Side-chain requirements for a minibinder against a fibronectin type-III domain of usherin

A surface of β-strands and loops poses an awkward chemical problem when its hydrophobic side chains are scattered among polar ones. A binder must cover the nonpolar patches while compensating each polar group that it strips of water. The target here, a fibronectin type-III domain of human usherin, presents such a surface to a 63-residue helical minibinder.

Target sequence: SILPPSITALSAVALHLSWSVPEKSNGVIKEYQIRQVGKGLIHTDTTDRRQHTVTGLQPYTNYSFTLTACTSAGCTSSEPFLGQTLQAAPE

Starting binder: GPISIADLTPEELEQLNIILFIIREDIEQGDSKEEIKKVIDAYLEALREIVARAAAAKKRKKQ

The predicted pose of the binder on its target:
């Protein structure tokens, strides 16, 4: 199984995701994928940096993501995880 | 008048410090320029919101 990422709200419009290598990788990790529920694939990490900043979001809004890790033998996904952007002044 | 650090809340200072820490880590870890730019842009957006809030609060104290 794969642990979901940690999420940090950076602003009203940005969330920062960071994650750990899988507990049992069972091979060489080729990439990680971040999917946003309702939108699909938003990021592919082939550099093993294990972090990504999601931008262009709406203030005070919940977003749900999954993390997928892949070897040459296949992929495994995490459970969905939730992050919320910060508030902004009314308009 | 100009906004200083004393005009910011502890929570706002913490928010800015967290973003700066992430930028530094991204640079040290060799992240792509595109990823680093996203965090820098988040810093600039956070700062804009914070300065606007602080300026509004400072105006109210003068009244």
């Amino acid at each position: 199984s794969i642990l979901p990422p940690s999420i940090t709200a950076l602003s009203a419009v940005a969330l920062h995701l960071s994650w750990s290598v899988p507990e049992k990788s069972n091979g060489v990790i080729k990439e990680y994928q971040i999917r946003q529920v309702g939108k699909g694939l938003i990021h592919t990490d082939t550099t093993d940096r294990r972090q990504h900043t999601v931008t262009g979001l709406q203030p005070y809004t919940n977003y749900s993501f999954t993390l997928t890790a892949c070897t040459s033998a296949g992929c495994t996904s995490s459970e969905p995880f939730l992050g919320q952007t910060l508030q902004a002044a009314p308009e | 008048g100009p906004i200083s650090i004393a005009d910011l809340t502890p929570e706002e200072l913490e928010q800015l410090n967290i973003i700066l820490f992430i930028i530094r880590e991204d640079i040290e870890q060799g992240d792509s320029k595109e990823e680093i730019k996203k965090v820098i842009d988040a810093y600039l957006e956070a700062l804009r919101e914070i300065v606007a809030r602080a300026a509004a609060a400072k105006k109210r104290k003068k009244q």

All structures are generated by a model, and their effects on binding are calculated rather than measured. Each step applies substitutions to the incumbent, the best design so far, and is judged against it.

Step 1. I19M and I22L alter two isoleucines in the binder's first helix, which rest on the target's Leu10 and His16, respectively. The variant is predicted to bind worse and is set aside. It cannot be placed reliably on the target. Both replacements remain hydrophobic, so side-chain shape may matter at one or both positions.

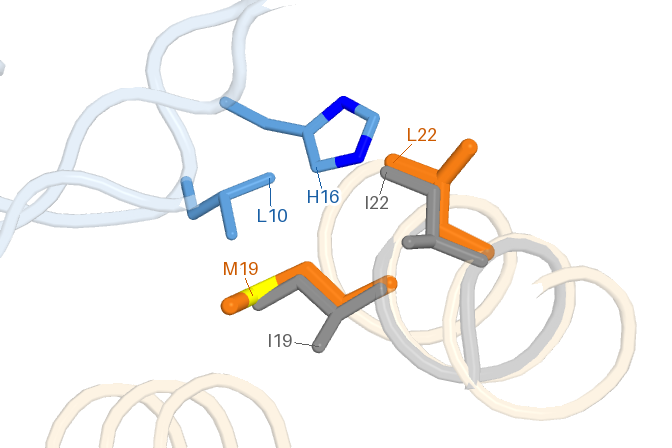
I19M and I22L near target Leu10 and His16, with old side chains in gray, new ones in orange and target residues in blue. In every panel, a dashed line is a polar contact in that particular model; the discussion ignores those that don't recur across predictions.

Step 2. D31W replaces a loop aspartate that forms a salt bridge with target Arg49 and a hydrogen bond with Gln51, while K38S shortens a second-helix lysine lying against target Thr53 and Thr55. The calculation disfavors the pair, and the starting design stays. No dependable arrangement emerges, but losing the charge opposite Arg49 is a plausible cost.

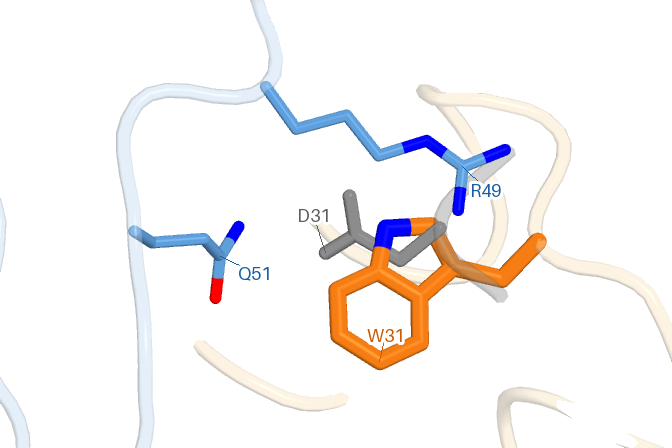
D31W beside target Arg49 and Gln51.

Step 3. E11A, I18Q, I19T and A52K come together. The binder's Ile18 grazes target Thr8 and its Ile19 sits on Leu10, whereas the other two residues lack stable partners. The combination is expected to help and becomes the incumbent. Thr19 and Gln18 preserve the earlier contacts, Lys52 just reaches target Ala89, and binder Ala46 settles against target Ser11. Threonine retains isoleucine's β-branching with less bulk, which may ease the fit, although no single substitution can be credited.

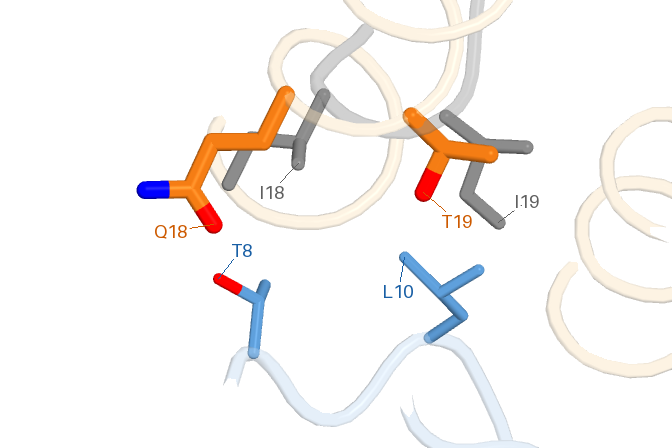
I19T and I18Q with target Thr8 and Leu10.

Step 4. T19I restores isoleucine over target Leu10, D26L and D31E change two aspartates that each engage target Arg49 and Gln51, and K38A trims the lysine on target Thr53 and Thr55. Predicted binding is worse, so none is kept. Ile19 still meets Leu10, Glu31 pairs with Arg49 and Ala38 touches Thr55, but Leu26 has no partner. Despite some new contacts, binder Gln15, Ala42 and Ala46 lose their packing, suggesting a less snug fit overall.

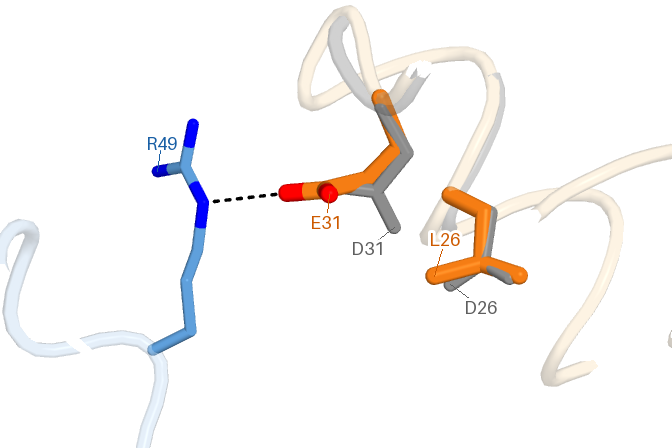
D31E and D26L around target Arg49.

Step 5. Binder Gln29 leans on target Arg49, and binder Ala46 on target Ser11, before the substitutions Q29D and A46T. These are expected to hurt greatly and are discarded. The modelled placement is uncertain. An acid near arginine looks attractive, but aspartate has less reach than glutamine, and threonine may crowd a space suited to a methyl group.

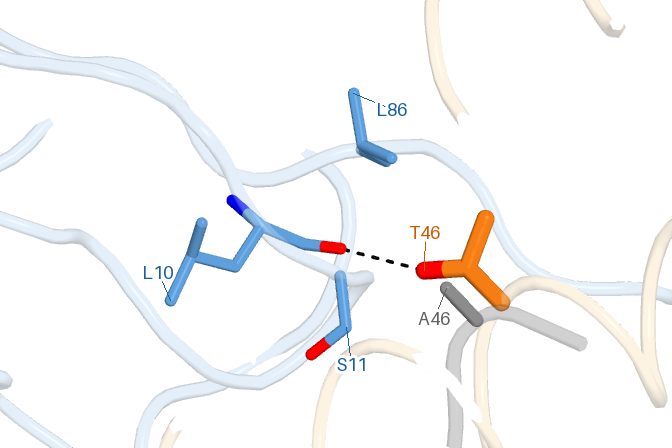
A46T among target Leu10, Ser11 and Leu86.

Step 6. E25D, D31E and E45D change the lengths of three acids, and A56R alters a residue with no lasting contact. Binder Glu25 brushes target Arg49, Asp31 engages Arg49 and Gln51, and Glu45 hydrogen-bonds to target Ser11 while covering Val13. Predicted binding is essentially unchanged, and the incumbent stands. Asp25 gains a salt bridge to Arg49, Glu31 keeps only its own, and Asp45 scarcely reaches its neighbors. The gain and losses may cancel.

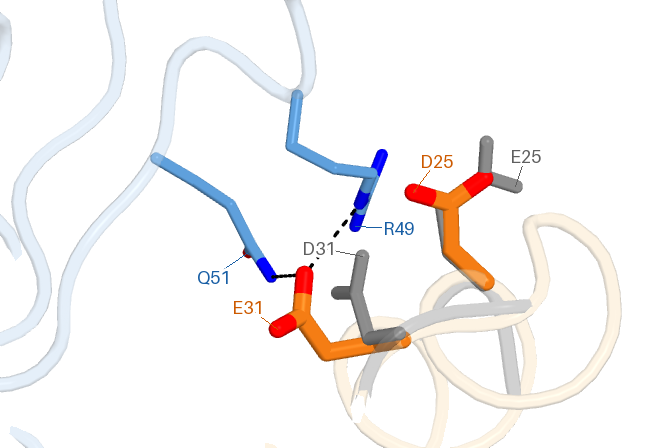
D31E and E25D facing target Arg49 and Gln51.

Step 7. Q15S, I22S, V39I and E49V span both helices. Binder Gln15 hydrogen-bonds to the backbone of target Leu10 and lies on Leu86, while binder Glu49 does likewise with target Ala89 and Ala88. Binder Ile22 covers target His16, and Val39 skims target Leu10 and Thr53. Strongly disfavored by the calculation, the set is dropped. No clear binding geometry remains, perhaps because serine is too short and valine chemically unable to preserve the backbone hydrogen bonds.

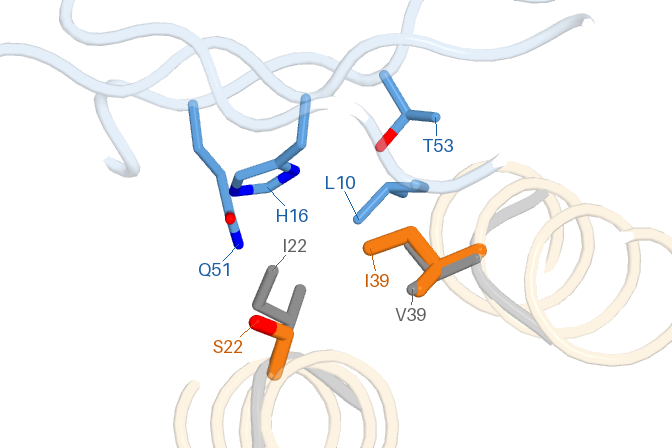
I22S and V39I with target Leu10, His16, Gln51 and Thr53.

Step 8. I22N and K38T replace the isoleucine on target His16 and the lysine across target Thr53 and Thr55. This variant is predicted to bind far worse and is not retained. Its position is unresolved, but a polar amide is probably a poor substitute for hydrocarbon against the histidine ring.

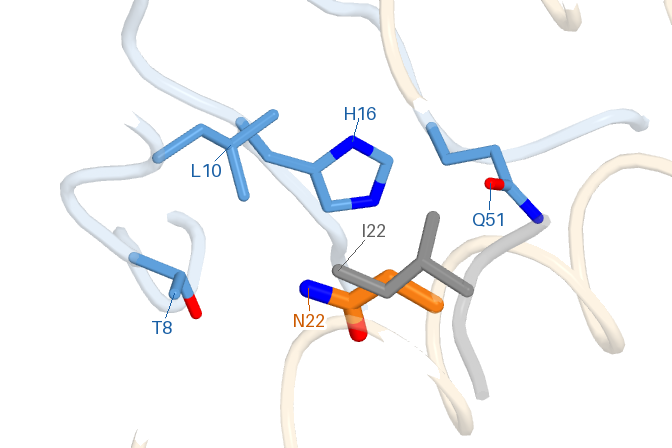
I22N near target Thr8, Leu10, His16 and Gln51.

Step 9. E25D and E45D recur, now with E49N and A55R. The three glutamates respectively touch target Arg49 lightly, engage Ser11 and Val13, and hold Ala88 and Ala89, while binder Ala55 has no regular partner. The substitutions are expected to hurt, leaving the incumbent in place. Asp25 bridges to Arg49, but Asp45 and Asn49 merely rest on Ser11 and Ala88, without hydrogen bonds. Comparison with step 6 points to the lost bond to the Ala89 backbone, without isolating it.

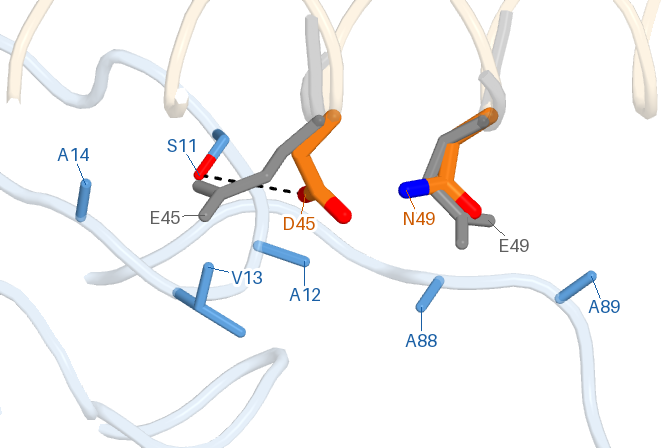
E45D and E49N along target Ser11 to Ala14, Ala88 and Ala89.

Step 10. T19Y and Q29W put aromatic rings in place of residues touching target Leu10 and Arg49. The pair is disfavored by the calculation and goes no further. Tyr19 spreads over target Leu10, Ser11 and Ala14, hydrogen-bonding to Ser11, and Trp29 covers target Thr47 and Arg49. However, the binder shifts: its Gln15 leaves Leu86, and its Asp31 loses both packing on Arg49 and the bond to Gln51. The added bulk seems to displace interactions worth more than those it creates.

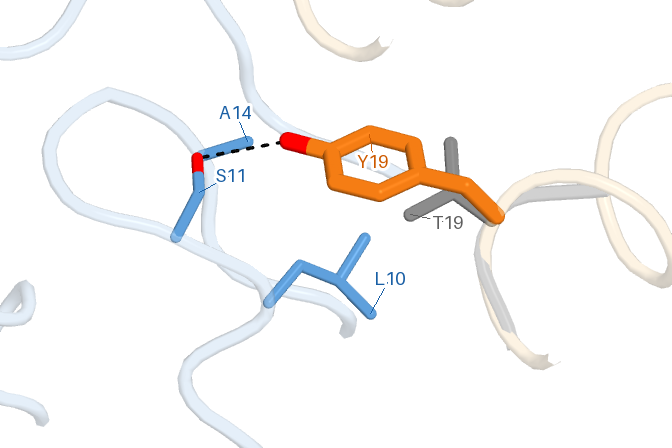
T19Y beside target Leu10, Ser11 and Ala14.

Step 11. D26S and D31G remove two acids directed at target Arg49 and Gln51, while A42Q and A46Y enlarge the alanines on target Leu10 and Ser11. Much weaker binding is predicted, and the incumbent remains. Without a trustworthy structure, lost charge pairing and crowding by the second helix are both possible explanations.

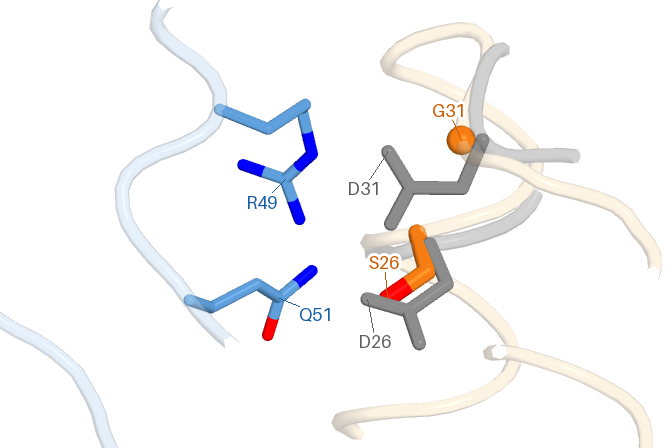
D31G and D26S opposite target Arg49 and Gln51.

Step 12. E35F replaces a glutamate hydrogen-bonded to the backbone of target Thr53, and A42S adds a hydroxyl to the alanine on target Leu10. The calculation disfavors this heavily, so neither is kept. The complex is poorly defined. The phenyl ring may be too large, or the hydroxyl may shed water without finding a partner beside leucine.

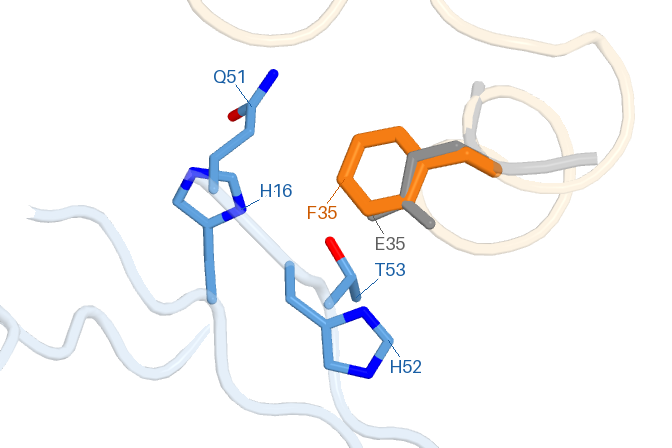
E35F with target His16, Gln51, His52 and Thr53.

Step 13. D26Q neutralizes an aspartate bonded to target Arg49 and Gln51, and E35A removes the carboxylate that meets the target's Thr53 backbone. The variant is predicted to bind better and takes over as incumbent. Gln26 only brushes those partners, Ala35 has none, and binder Asp31 loses its bond to Gln51. The contacts do not explain the gain, though thinning a cluster of acids might reduce repulsion within the binder.

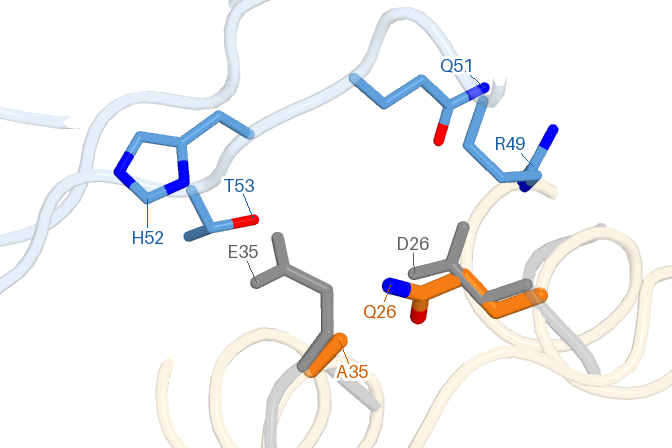
D26Q and E35A near target Arg49, Gln51, His52 and Thr53.

Step 14. A42N and E49F change the alanine against target Leu10 and the glutamate holding target Ala88 and Ala89. Together they are expected to hurt severely and are rejected. No reliable placement is found. Asparagine may fit poorly against leucine, and phenylalanine's side chain cannot reproduce the hydrogen bond to the target backbone.

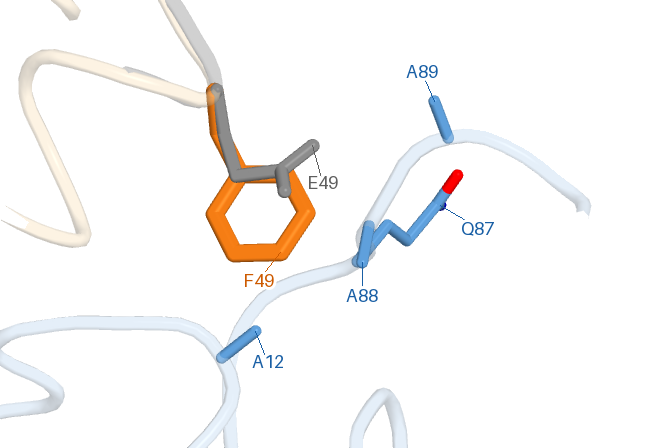
E49F among target Ala12, Gln87, Ala88 and Ala89.

Step 15. A42P again alters the contact with target Leu10, while E45H replaces the glutamate on target Ser11 and Val13. Binding is predicted to be far worse, and the incumbent is unchanged. The geometry is indeterminate. Proline lacks the backbone amide hydrogen that a helix uses, so distortion is likely, although histidine may contribute.

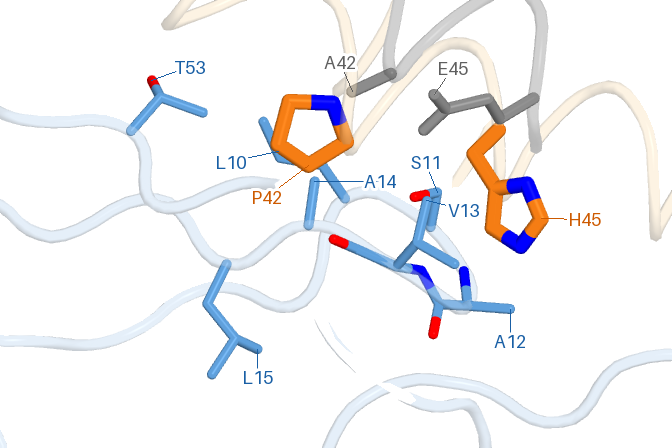
A42P and E45H with target Leu10 to Leu15 and Thr53.

Step 16. E25D shortens a glutamate that only grazes target Arg49 and Gln51, and K38A cuts back the lysine on target Thr53 and Thr55. The calculation favors the pair, which is carried forward. Asp25 forms a salt bridge with Arg49, and Ala38 still touches Thr53. The same bridge appears in steps 6 and 9, where accompanying substitutions may mask its value, but K38A could also contribute here.

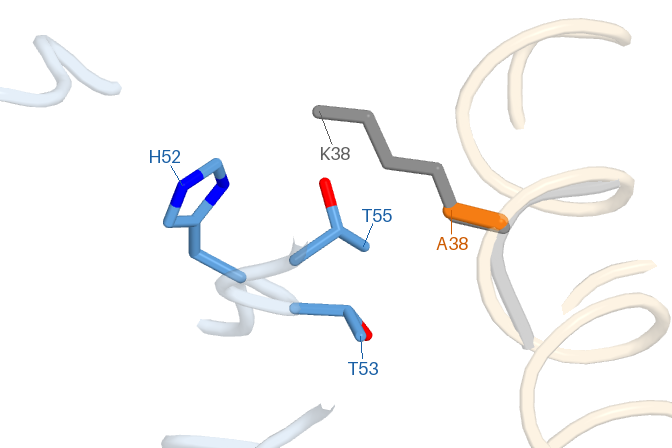
K38A beside target His52, Thr53 and Thr55.

Step 17. I5R, L13K, Q18I and I40V fall largely outside the interface, with only Gln18 lightly touching target Thr8. The set is expected to help and gives a new incumbent. The restored Ile18 touches Thr8 just as lightly, and the others still lack steady partners, so the contacts offer no explanation.

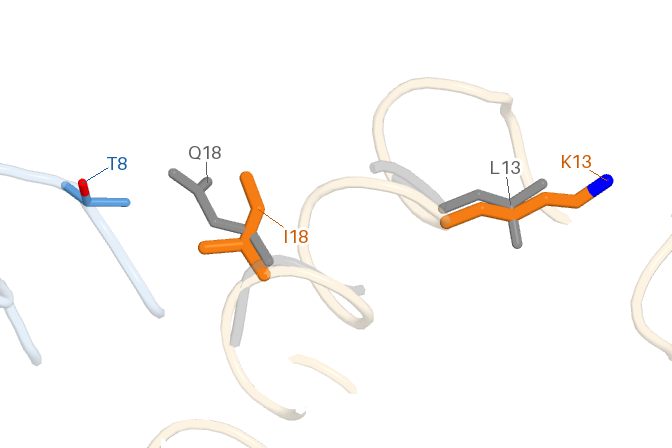
Q18I and L13K with target Thr8.

Step 18. D31W and E45V exchange acids for hydrophobic residues, where Asp31 pairs with target Arg49 and Glu45 bonds to target Ser11 and rests on Val13. The variant is predicted to bind much worse and is dropped. Trp31 lies against Arg49 and Gln51, and Val45 against Ser11 and Val13, but their polar bonds are gone, as is binder Asp25's salt bridge. Packing apparently cannot replace these interactions.

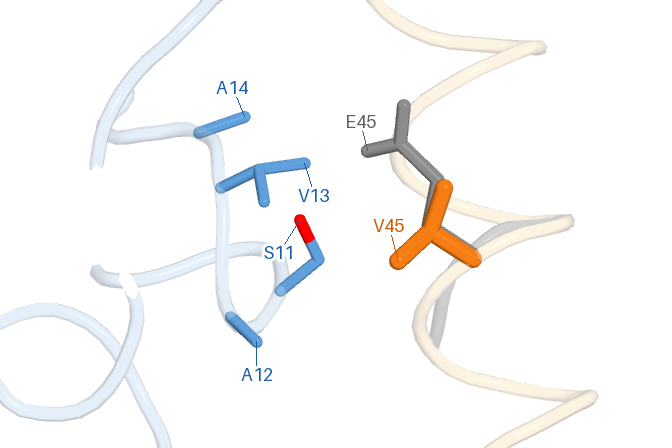
E45V alongside target Ser11, Ala12, Val13 and Ala14.

Step 19. T19H, D25Y, V39M and A46F all add bulk. The old residues respectively sit on target Leu10, pair with Arg49, skim Leu10 and Thr53, and meet Ser11. The calculation strongly disfavors the combination, and the incumbent holds. No settled complex results, plausibly because the larger side chains crowd the interface while a salt bridge is removed.

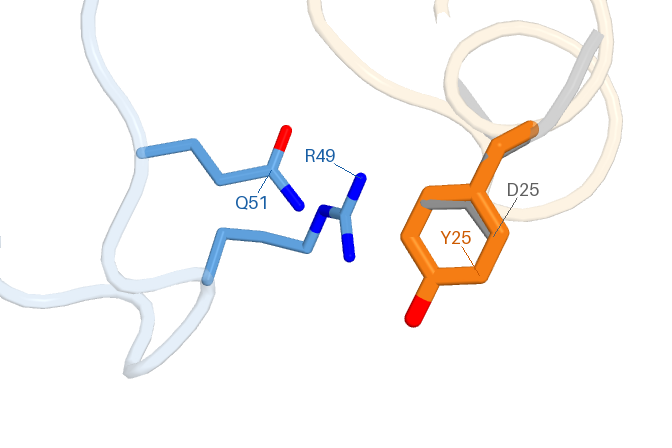
D25Y near target Arg49 and Gln51.

The best design is the incumbent from step 17, which is predicted to bind far better than the starting binder. It carries I5R, E11A, L13K, I19T, E25D, D26Q, E35A, K38A, I40V and A52K.

Final sequence: GPISRADLTPAEKEQLNITLFIIRDQIEQGDSKEAIKAVVDAYLEALREIVKRAAAAKKRKKQ

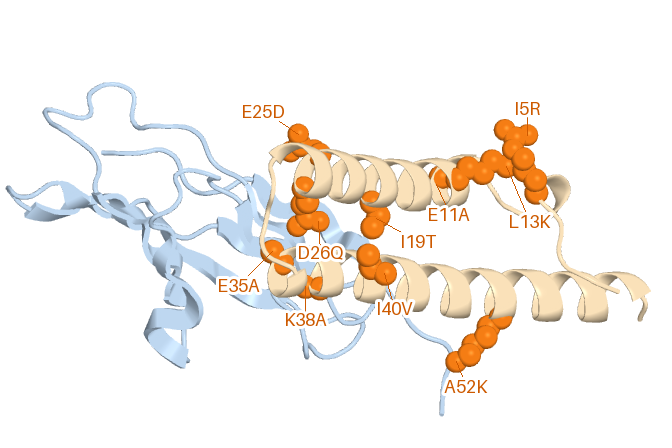
The final complex, with the target in pale blue, the binder in pale orange and side chains that differ from the start as orange spheres.

The predictions favor compact side chains over the target's strands: binder Thr19 and Ala42 on Leu10, Ala46 on Ser11, Ala38 on Thr53, and the branched, hydrophobic Ile22 on His16. Longer polar residues supply the hydrogen bonds. Binder Gln15 reaches the backbone of target Leu10 while resting on Leu86, Glu45 bonds to Ser11 while covering Val13, and Glu49 reaches the Ala89 backbone across Ala88. At target Arg49, the favored arrangement has two short acids, binder Asp25 and Asp31, supported by packing from Gln29, with neutral residues at binder positions 26 and 35.

Because every substitution is tested in company, preferences at single positions remain inferences. With that limit, the predictions argue against replacing the binder's Ile22, enlarging its Ala42 or Ala46, removing the acids at positions 31, 45 and 49, or adding aromatic bulk to the interface, even where it creates new contacts.